Target, an SCP2 domain-containing protein: MLEILLTMQQRLDASPHLLRLGKLFCETVLIEVEDRSFYLQFRDGHLVSITPGPSAKTPWRFALRTDKAALAAFWEPVPKPGFHDIFGLVKIGRGRIDGDILALVKNLRFFKEFMALGRPAAGGEKPA

Starting binder, a nanobody numbered sequentially along its chain: EVQLVESGGGLVQAGGSLRLSCVASGIDISDDVMAWYRQPPGNERDWVATILGKQGFYADSVKGRFTVSRDNAKNTLYLQMNSLEPEDTATYYCWDNDPDIWGQGTLVTVSS

The site is mostly helical. The target offers a hydrophobic patch (Phe87, Ile101, Leu102, Val105, Leu108) among polar residues such as His84, Asp85, Lys91, Arg109 and Lys112. All structures and binding changes here are computed, not measured in the lab. Each mutant is compared with the template, the best binder so far.

Problem. In the binder's CDR2, Thr50 rests on target Val105 and Leu52 on target Ile101. Does T50S/L52S improve predicted affinity?

Solution. No, predicted affinity drops sharply, and no reliable pose emerges. Two small serines probably leave the hydrophobic patch poorly covered.

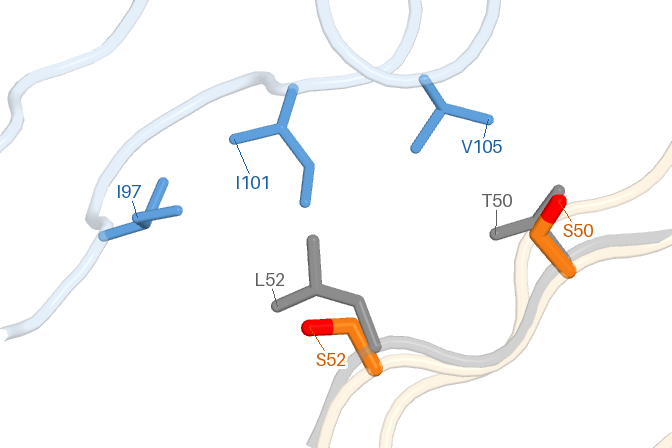
T50S/L52S overlaid on the template's pose near Ile97, Ile101 and Val105, with old side chains gray, new ones orange and target residues blue. Each close-up shows one of several predicted models, with close polar atoms joined by dashes; the text goes by what most predictions agree on, which may be fewer bonds.

Problem. Binder Thr50 touches target Val105, while CDR3's Asp98 hydrogen-bonds to target His84 and lies against the like-charged Asp85. Verdict on T50W/D98Q?

Solution. Highly detrimental, the model predicts, with no dependable pose. Tryptophan may be too bulky here, but neither substitution is tested alone.

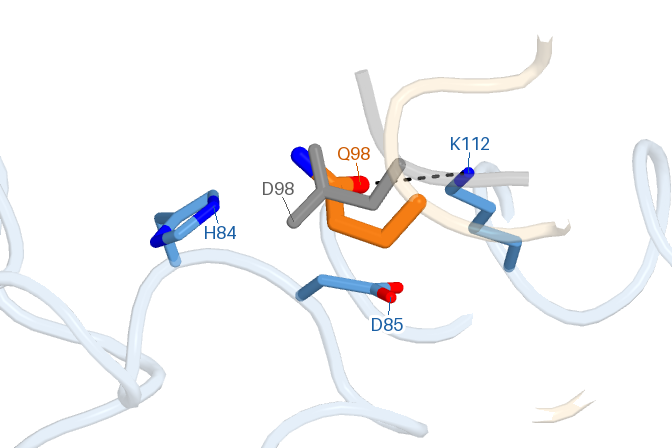
D98Q with target His84, Asp85 and Lys112.

Problem. Phe57 in CDR2 covers target Ile101 and Val105. Is it correct to say that F57K outperforms the template in predicted binding?

Solution. Correct, by a wide margin, and it becomes the template. Lys57 lies along target Ile101 and Leu102 and forms a salt bridge with the target's Asp100, so it likely benefits from combining a hydrocarbon stem with a charged tip. Binder Ser30 gains a backbone hydrogen bond to target Lys91, while the binder's own Asp100 loses its bridge to target Arg109.

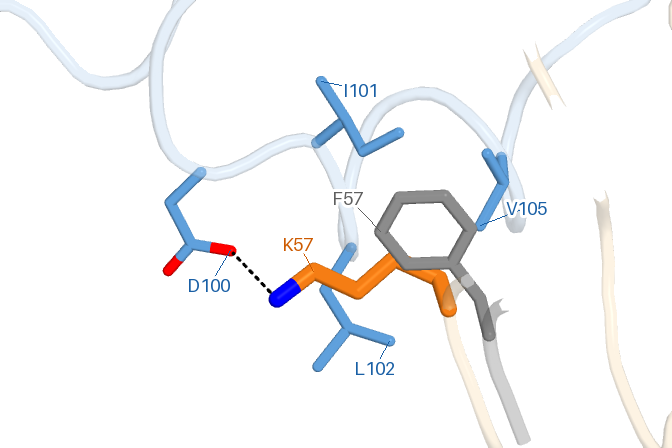
F57K with target Asp100, Ile101, Leu102 and Val105.

Problem. CDR1's Val33 contacts target Phe87 and Leu108. CDR3's Asn97 also meets Leu108 and hydrogen-bonds to target Asp85 and Lys112. Does V33L/N97S raise predicted affinity?

Solution. No, it falls steeply, and the model cannot place the binder with confidence. Leucine may crowd the patch, or serine may be too short for both hydrogen bonds.

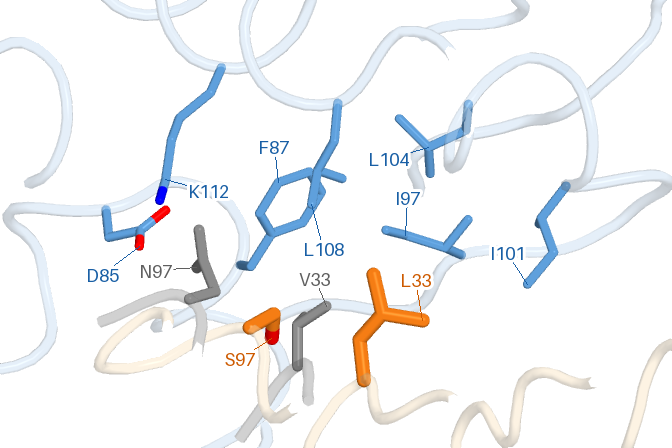
V33L/N97S with target residues including Asp85, Phe87, Leu108 and Lys112.

Problem. CDR1's Asp32 pairs with target Lys91, and binder Lys57 with target Asp100. Verdict on D32E/K57R?

Solution. Strongly detrimental in the prediction, leaving no trustworthy pose. Both charges are preserved, which suggests that side-chain length or shape matters at one position or both.

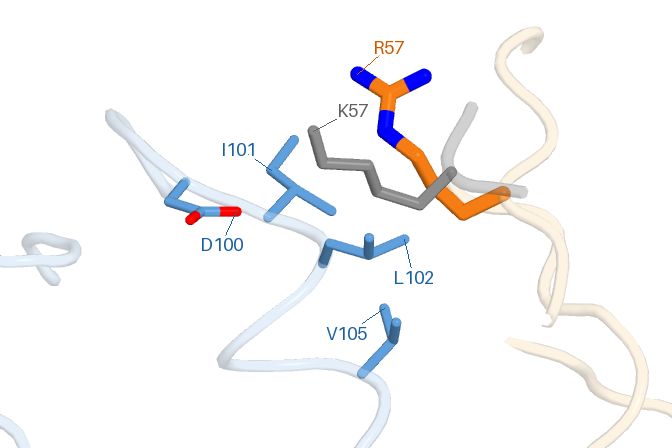
K57R with target Asp100, Ile101, Leu102 and Val105.

Problem. Tyr58 in CDR2 only grazes target Leu102. Is Y58R predicted to outperform the template?

Solution. Yes, it is predicted to bind better and is carried forward. Arg58 has the same marginal contact, so the contacts do not explain the gain.

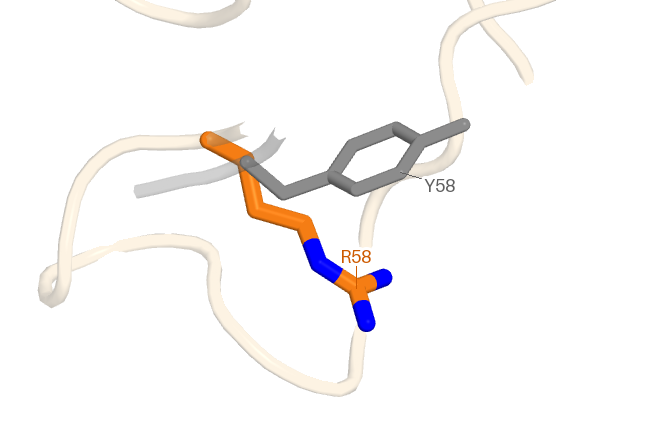
Y58R, with no target residue near enough to draw.

Problem. Binder Leu52 now nestles against target Phe87, Ile97 and Ile101. Does L52Y improve predicted affinity?

Solution. No, predicted affinity drops heavily. Tyr52 keeps only Ile101. Binder Asp28 and Ser30 lose backbone hydrogen bonds to target Lys91, and Asp32 stops packing against it. The ring seems to fit this template poorly.

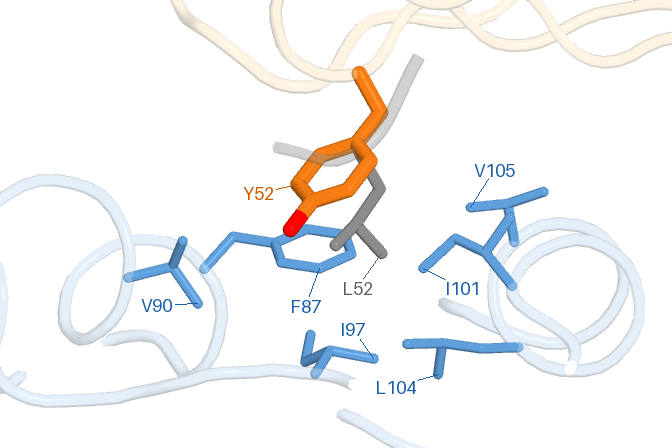
L52Y with target residues including Phe87, Ile97 and Ile101.

Problem. Pro99 in CDR3 has no consistent target contact. Verdict on P99W?

Solution. Very detrimental, by prediction. Trp99 just brushes target His84. Binder Tyr37 and Trp95 gain contact with target Arg109, and Trp95 with Lys112, but the same three CDR1 contacts with Lys91 disappear. Removing proline may reshape the loop.

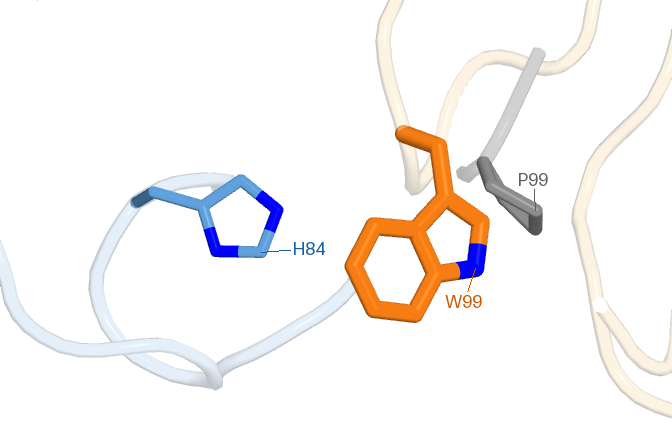
P99W with target His84.

Problem. Binder Lys57 bridges to target Asp100 and lies across Ile101, Leu102 and Val105. Is K57Y expected to outperform the template?

Solution. No, it is predicted to underperform badly, and its pose is uncertain. Tyrosine cannot make the salt bridge, on which this template may depend.

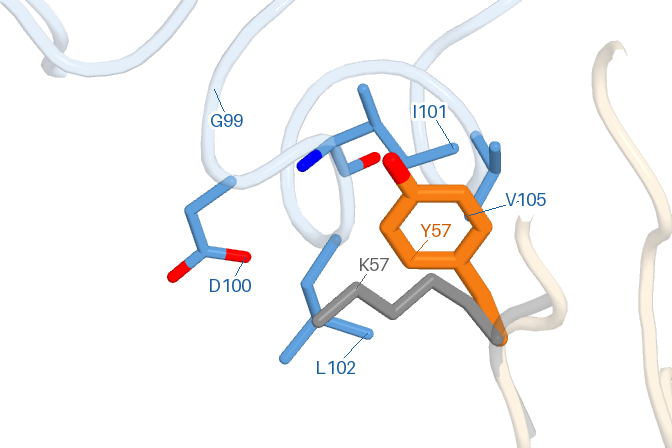
K57Y overlaid on the template's pose, near target Asp100, Ile101, Leu102 and Val105.

Problem. Binder Leu52 touches target Phe87, Ile97 and Ile101, while Pro99 has no steady partner. Does L52Y/P99W improve predicted affinity?

Solution. Yes, predicted affinity improves, making this the template although each substitution alone does much harm. The pose shifts, with Tyr52 on Phe87 and Ile101 and Trp99 without a stable contact. CDR1 again loses those three Lys91 contacts, but binder Tyr37 and Trp95 meet target Arg109, and framework Glu44 reaches target Arg20. The pair apparently supports a seating that neither achieves alone.

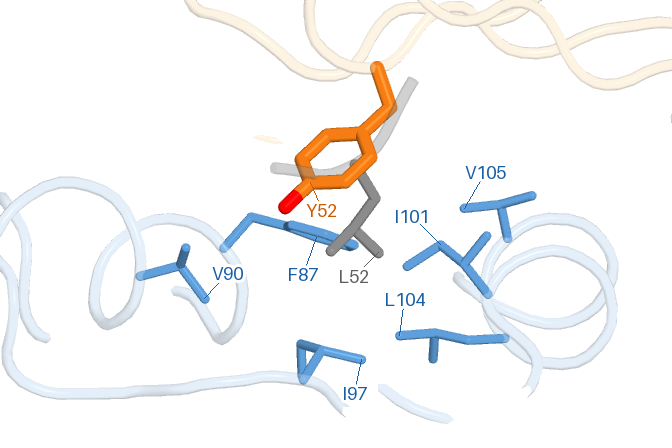
L52Y with target residues including Phe87, Ile97 and Ile101.

Problem. Binder Asp32 retains its salt bridge to target Lys91. Verdict on D32E?

Solution. Severely detrimental in the model, though the bridge survives. Binder Asp98 gains contacts with target His84 but loses its own bridge to Lys91, while binder Tyr52 leaves target Phe87 and Glu44 leaves Arg20. The extra methylene plausibly nudges the binder out of position.

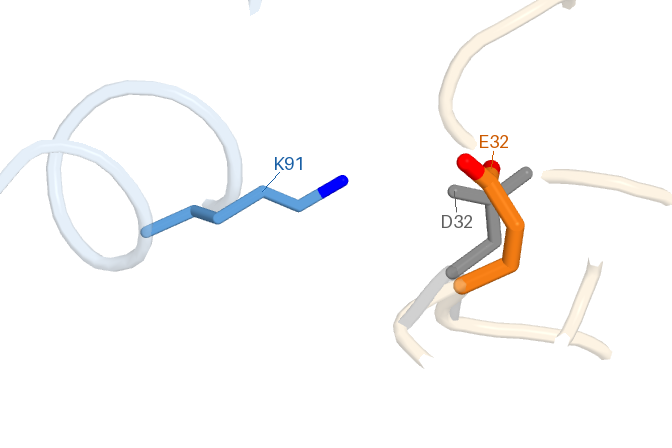
D32E with target Lys91.

Problem. CDR1's Asp31 makes a backbone hydrogen bond to target Lys91, and binder Thr50 sits on Val105. Is D31L/T50I predicted to outperform the template?

Solution. No, it falls far short in the prediction, without a credible pose. Added hydrophobic bulk may not fit, though either substitution could be responsible.

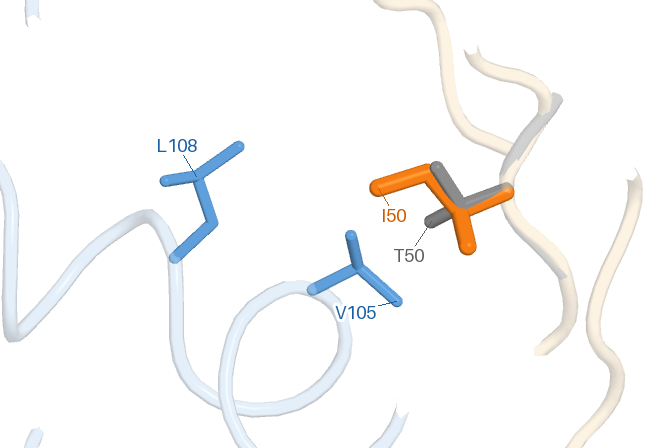
T50I overlaid on the template's pose, near target Val105 and Leu108.

Problem. Binder Thr50 contacts target Val105, and Arg58 skims Leu102. Does T50M/R58V increase predicted affinity?

Solution. No, it drops greatly, and no firm pose is found. Thr50 may occupy a snug spot, but losing Arg58 confounds that reading.

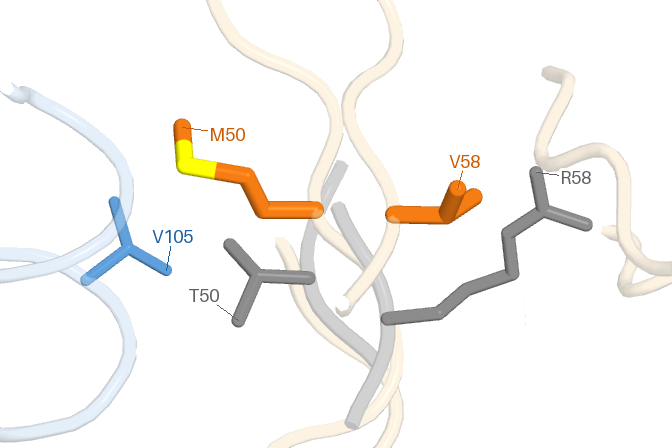
T50M/R58V with target Val105.

Problem. Binder Asp98 makes a backbone hydrogen bond to target His84 and a salt bridge to Lys91, but sits near the acidic Asp85. Verdict on D98M?

Solution. Predicted to be neutral, so the template stays. Met98 keeps the backbone bond and packs against target His84, Asp85 and Gly88, while binder Glu44 loses target Arg20. New packing and relief from repulsion may offset the lost bridge.

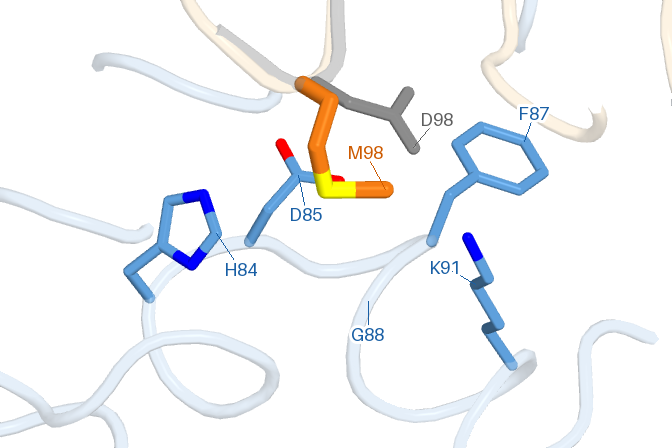
D98M with target residues including His84, Asp85, Gly88 and Lys91.

Problem. CDR3's Trp95 spans target Leu108, Arg109 and Lys112. Is W95Y expected to outperform the template?

Solution. No, its predicted binding is far weaker. Tyr95 keeps Arg109 and hydrogen-bonds to Lys112 but gives up Leu108. That bond apparently cannot replace the indole's broad nonpolar surface.

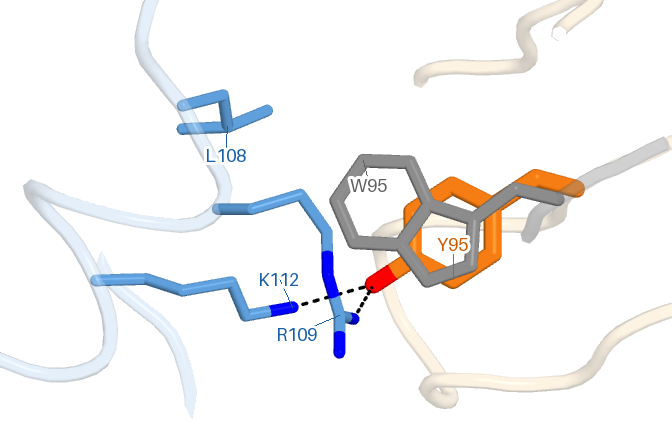
W95Y with target Leu108, Arg109 and Lys112.

Problem. Binder Tyr52 leans on target Phe87 and Ile101. Does Y52D improve predicted affinity?

Solution. No, it plunges, and the pose is unresolved. Burying a short, charged side chain against hydrophobic residues is probably costly.

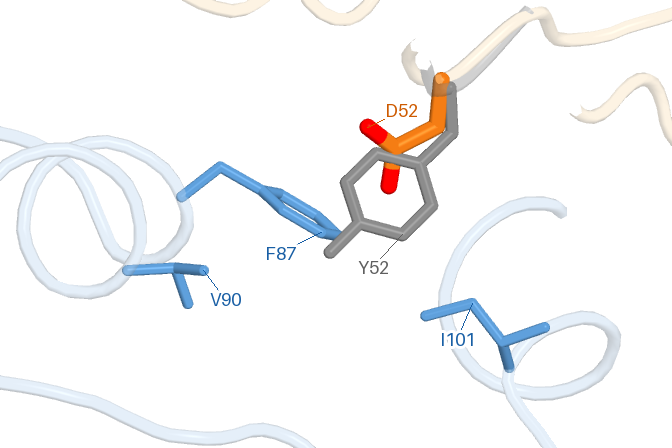
Y52D overlaid on the template's pose, near target Phe87, Val90 and Ile101.

Problem. Binder Arg58 scarcely reaches target Leu102, while Asn97 touches Leu108 and hydrogen-bonds to Asp85 and Lys112. Verdict on R58Y/N97H?

Solution. Predicted to be very detrimental, with no convincing pose. Histidine may disrupt the hydrogen bonds, but the mutant also undoes the helpful Y58R.

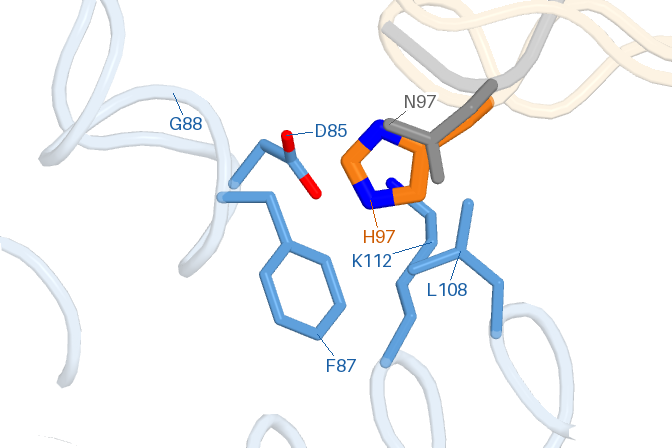
N97H with target residues including Asp85, Leu108 and Lys112.

Problem. The binder's Asp100, in CDR3, lightly touches target Lys112. Is D100E predicted to outperform the template?

Solution. No, it underperforms in the prediction. Glu100 packs against Lys112 and forms a salt bridge with it, but also approaches target Asp85, and binder Glu44 loses target Arg20. Repulsion may outweigh the new bridge.

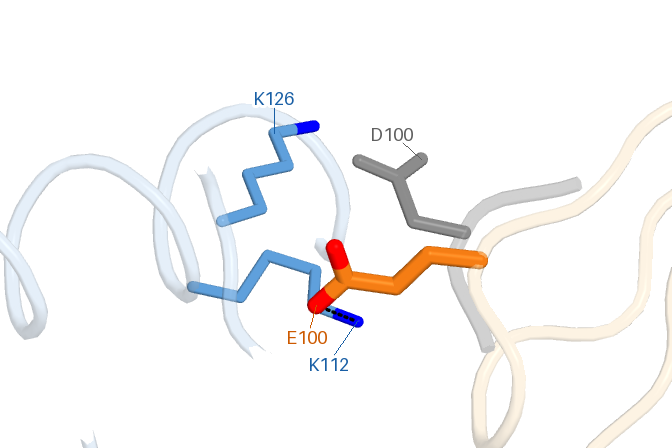
D100E with target Lys112 and Lys126.

Problem. Binder Lys57 now touches target Leu102 and Val105, with no bridge to target Asp100. Does K57Y improve predicted affinity on this template?

Solution. Yes, predicted affinity improves, and the substitution is kept. Tyr57 covers Ile101, Leu102 and Val105, while binder Tyr52 releases Ile101. With no salt bridge left to sacrifice, the ring's packing likely pays off where earlier it did not.

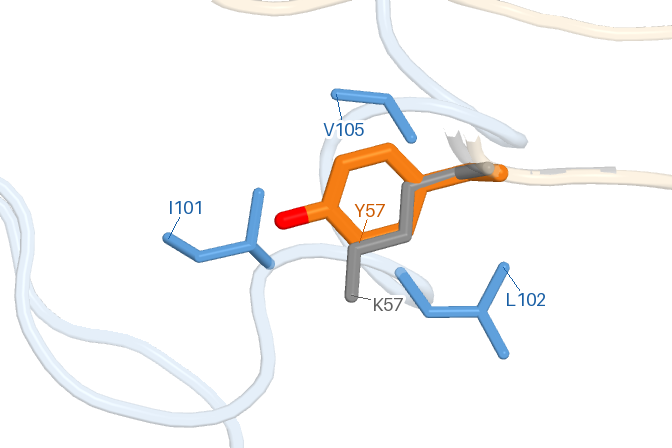
K57Y with target Ile101, Leu102 and Val105.

The best design overall carries L52Y/F57Y/Y58R/P99W, with a confidently modelled interface and far better predicted binding than the start: EVQLVESGGGLVQAGGSLRLSCVASGIDISDDVMAWYRQPPGNERDWVATIYGKQGYRADSVKGRFTVSRDNAKNTLYLQMNSLEPEDTATYYCWDNDWDIWGQGTLVTVSS

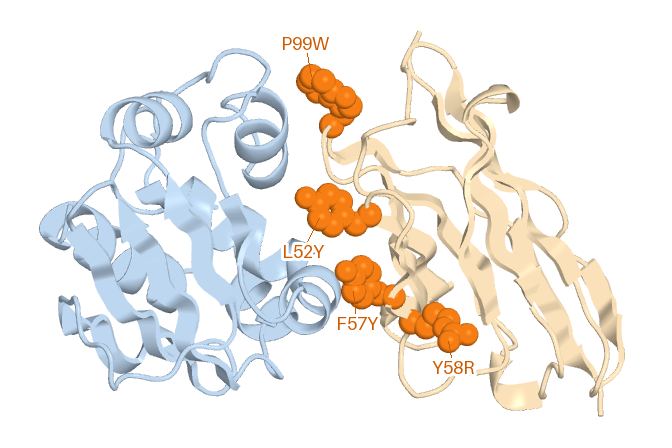
The final complex, target pale blue and binder pale orange, with side chains that differ from the start as orange spheres.

The predictions favor covering the target's hydrophobic patch with aromatics: binder Tyr52 on Phe87, Tyr57 across Ile101, Leu102 and Val105, and Trp95 over Leu108, Arg109 and Lys112. Framework Trp47 adds contact with target Leu102 and Lys106, and Tyr37 and Trp102 with Arg109. These preferences depend on context: Tyr52 helps only alongside Trp99, which ends up against target His84, and position 57 prefers lysine while it can pair with target Asp100.

Around the patch, the predictions favor short Asp32 opposite target Lys91 and Asn97 between target Asp85 and Lys112, with Glu44 pairing with target Arg20. Arg58 helps for unclear reasons, and position 98 tolerates methionine. Compact Val33 and Thr50 are worth keeping, though they, like Asn97, are only ever changed in double mutants. Avoid a charge at 52, a smaller ring at 95, and longer acids at 32 or 100.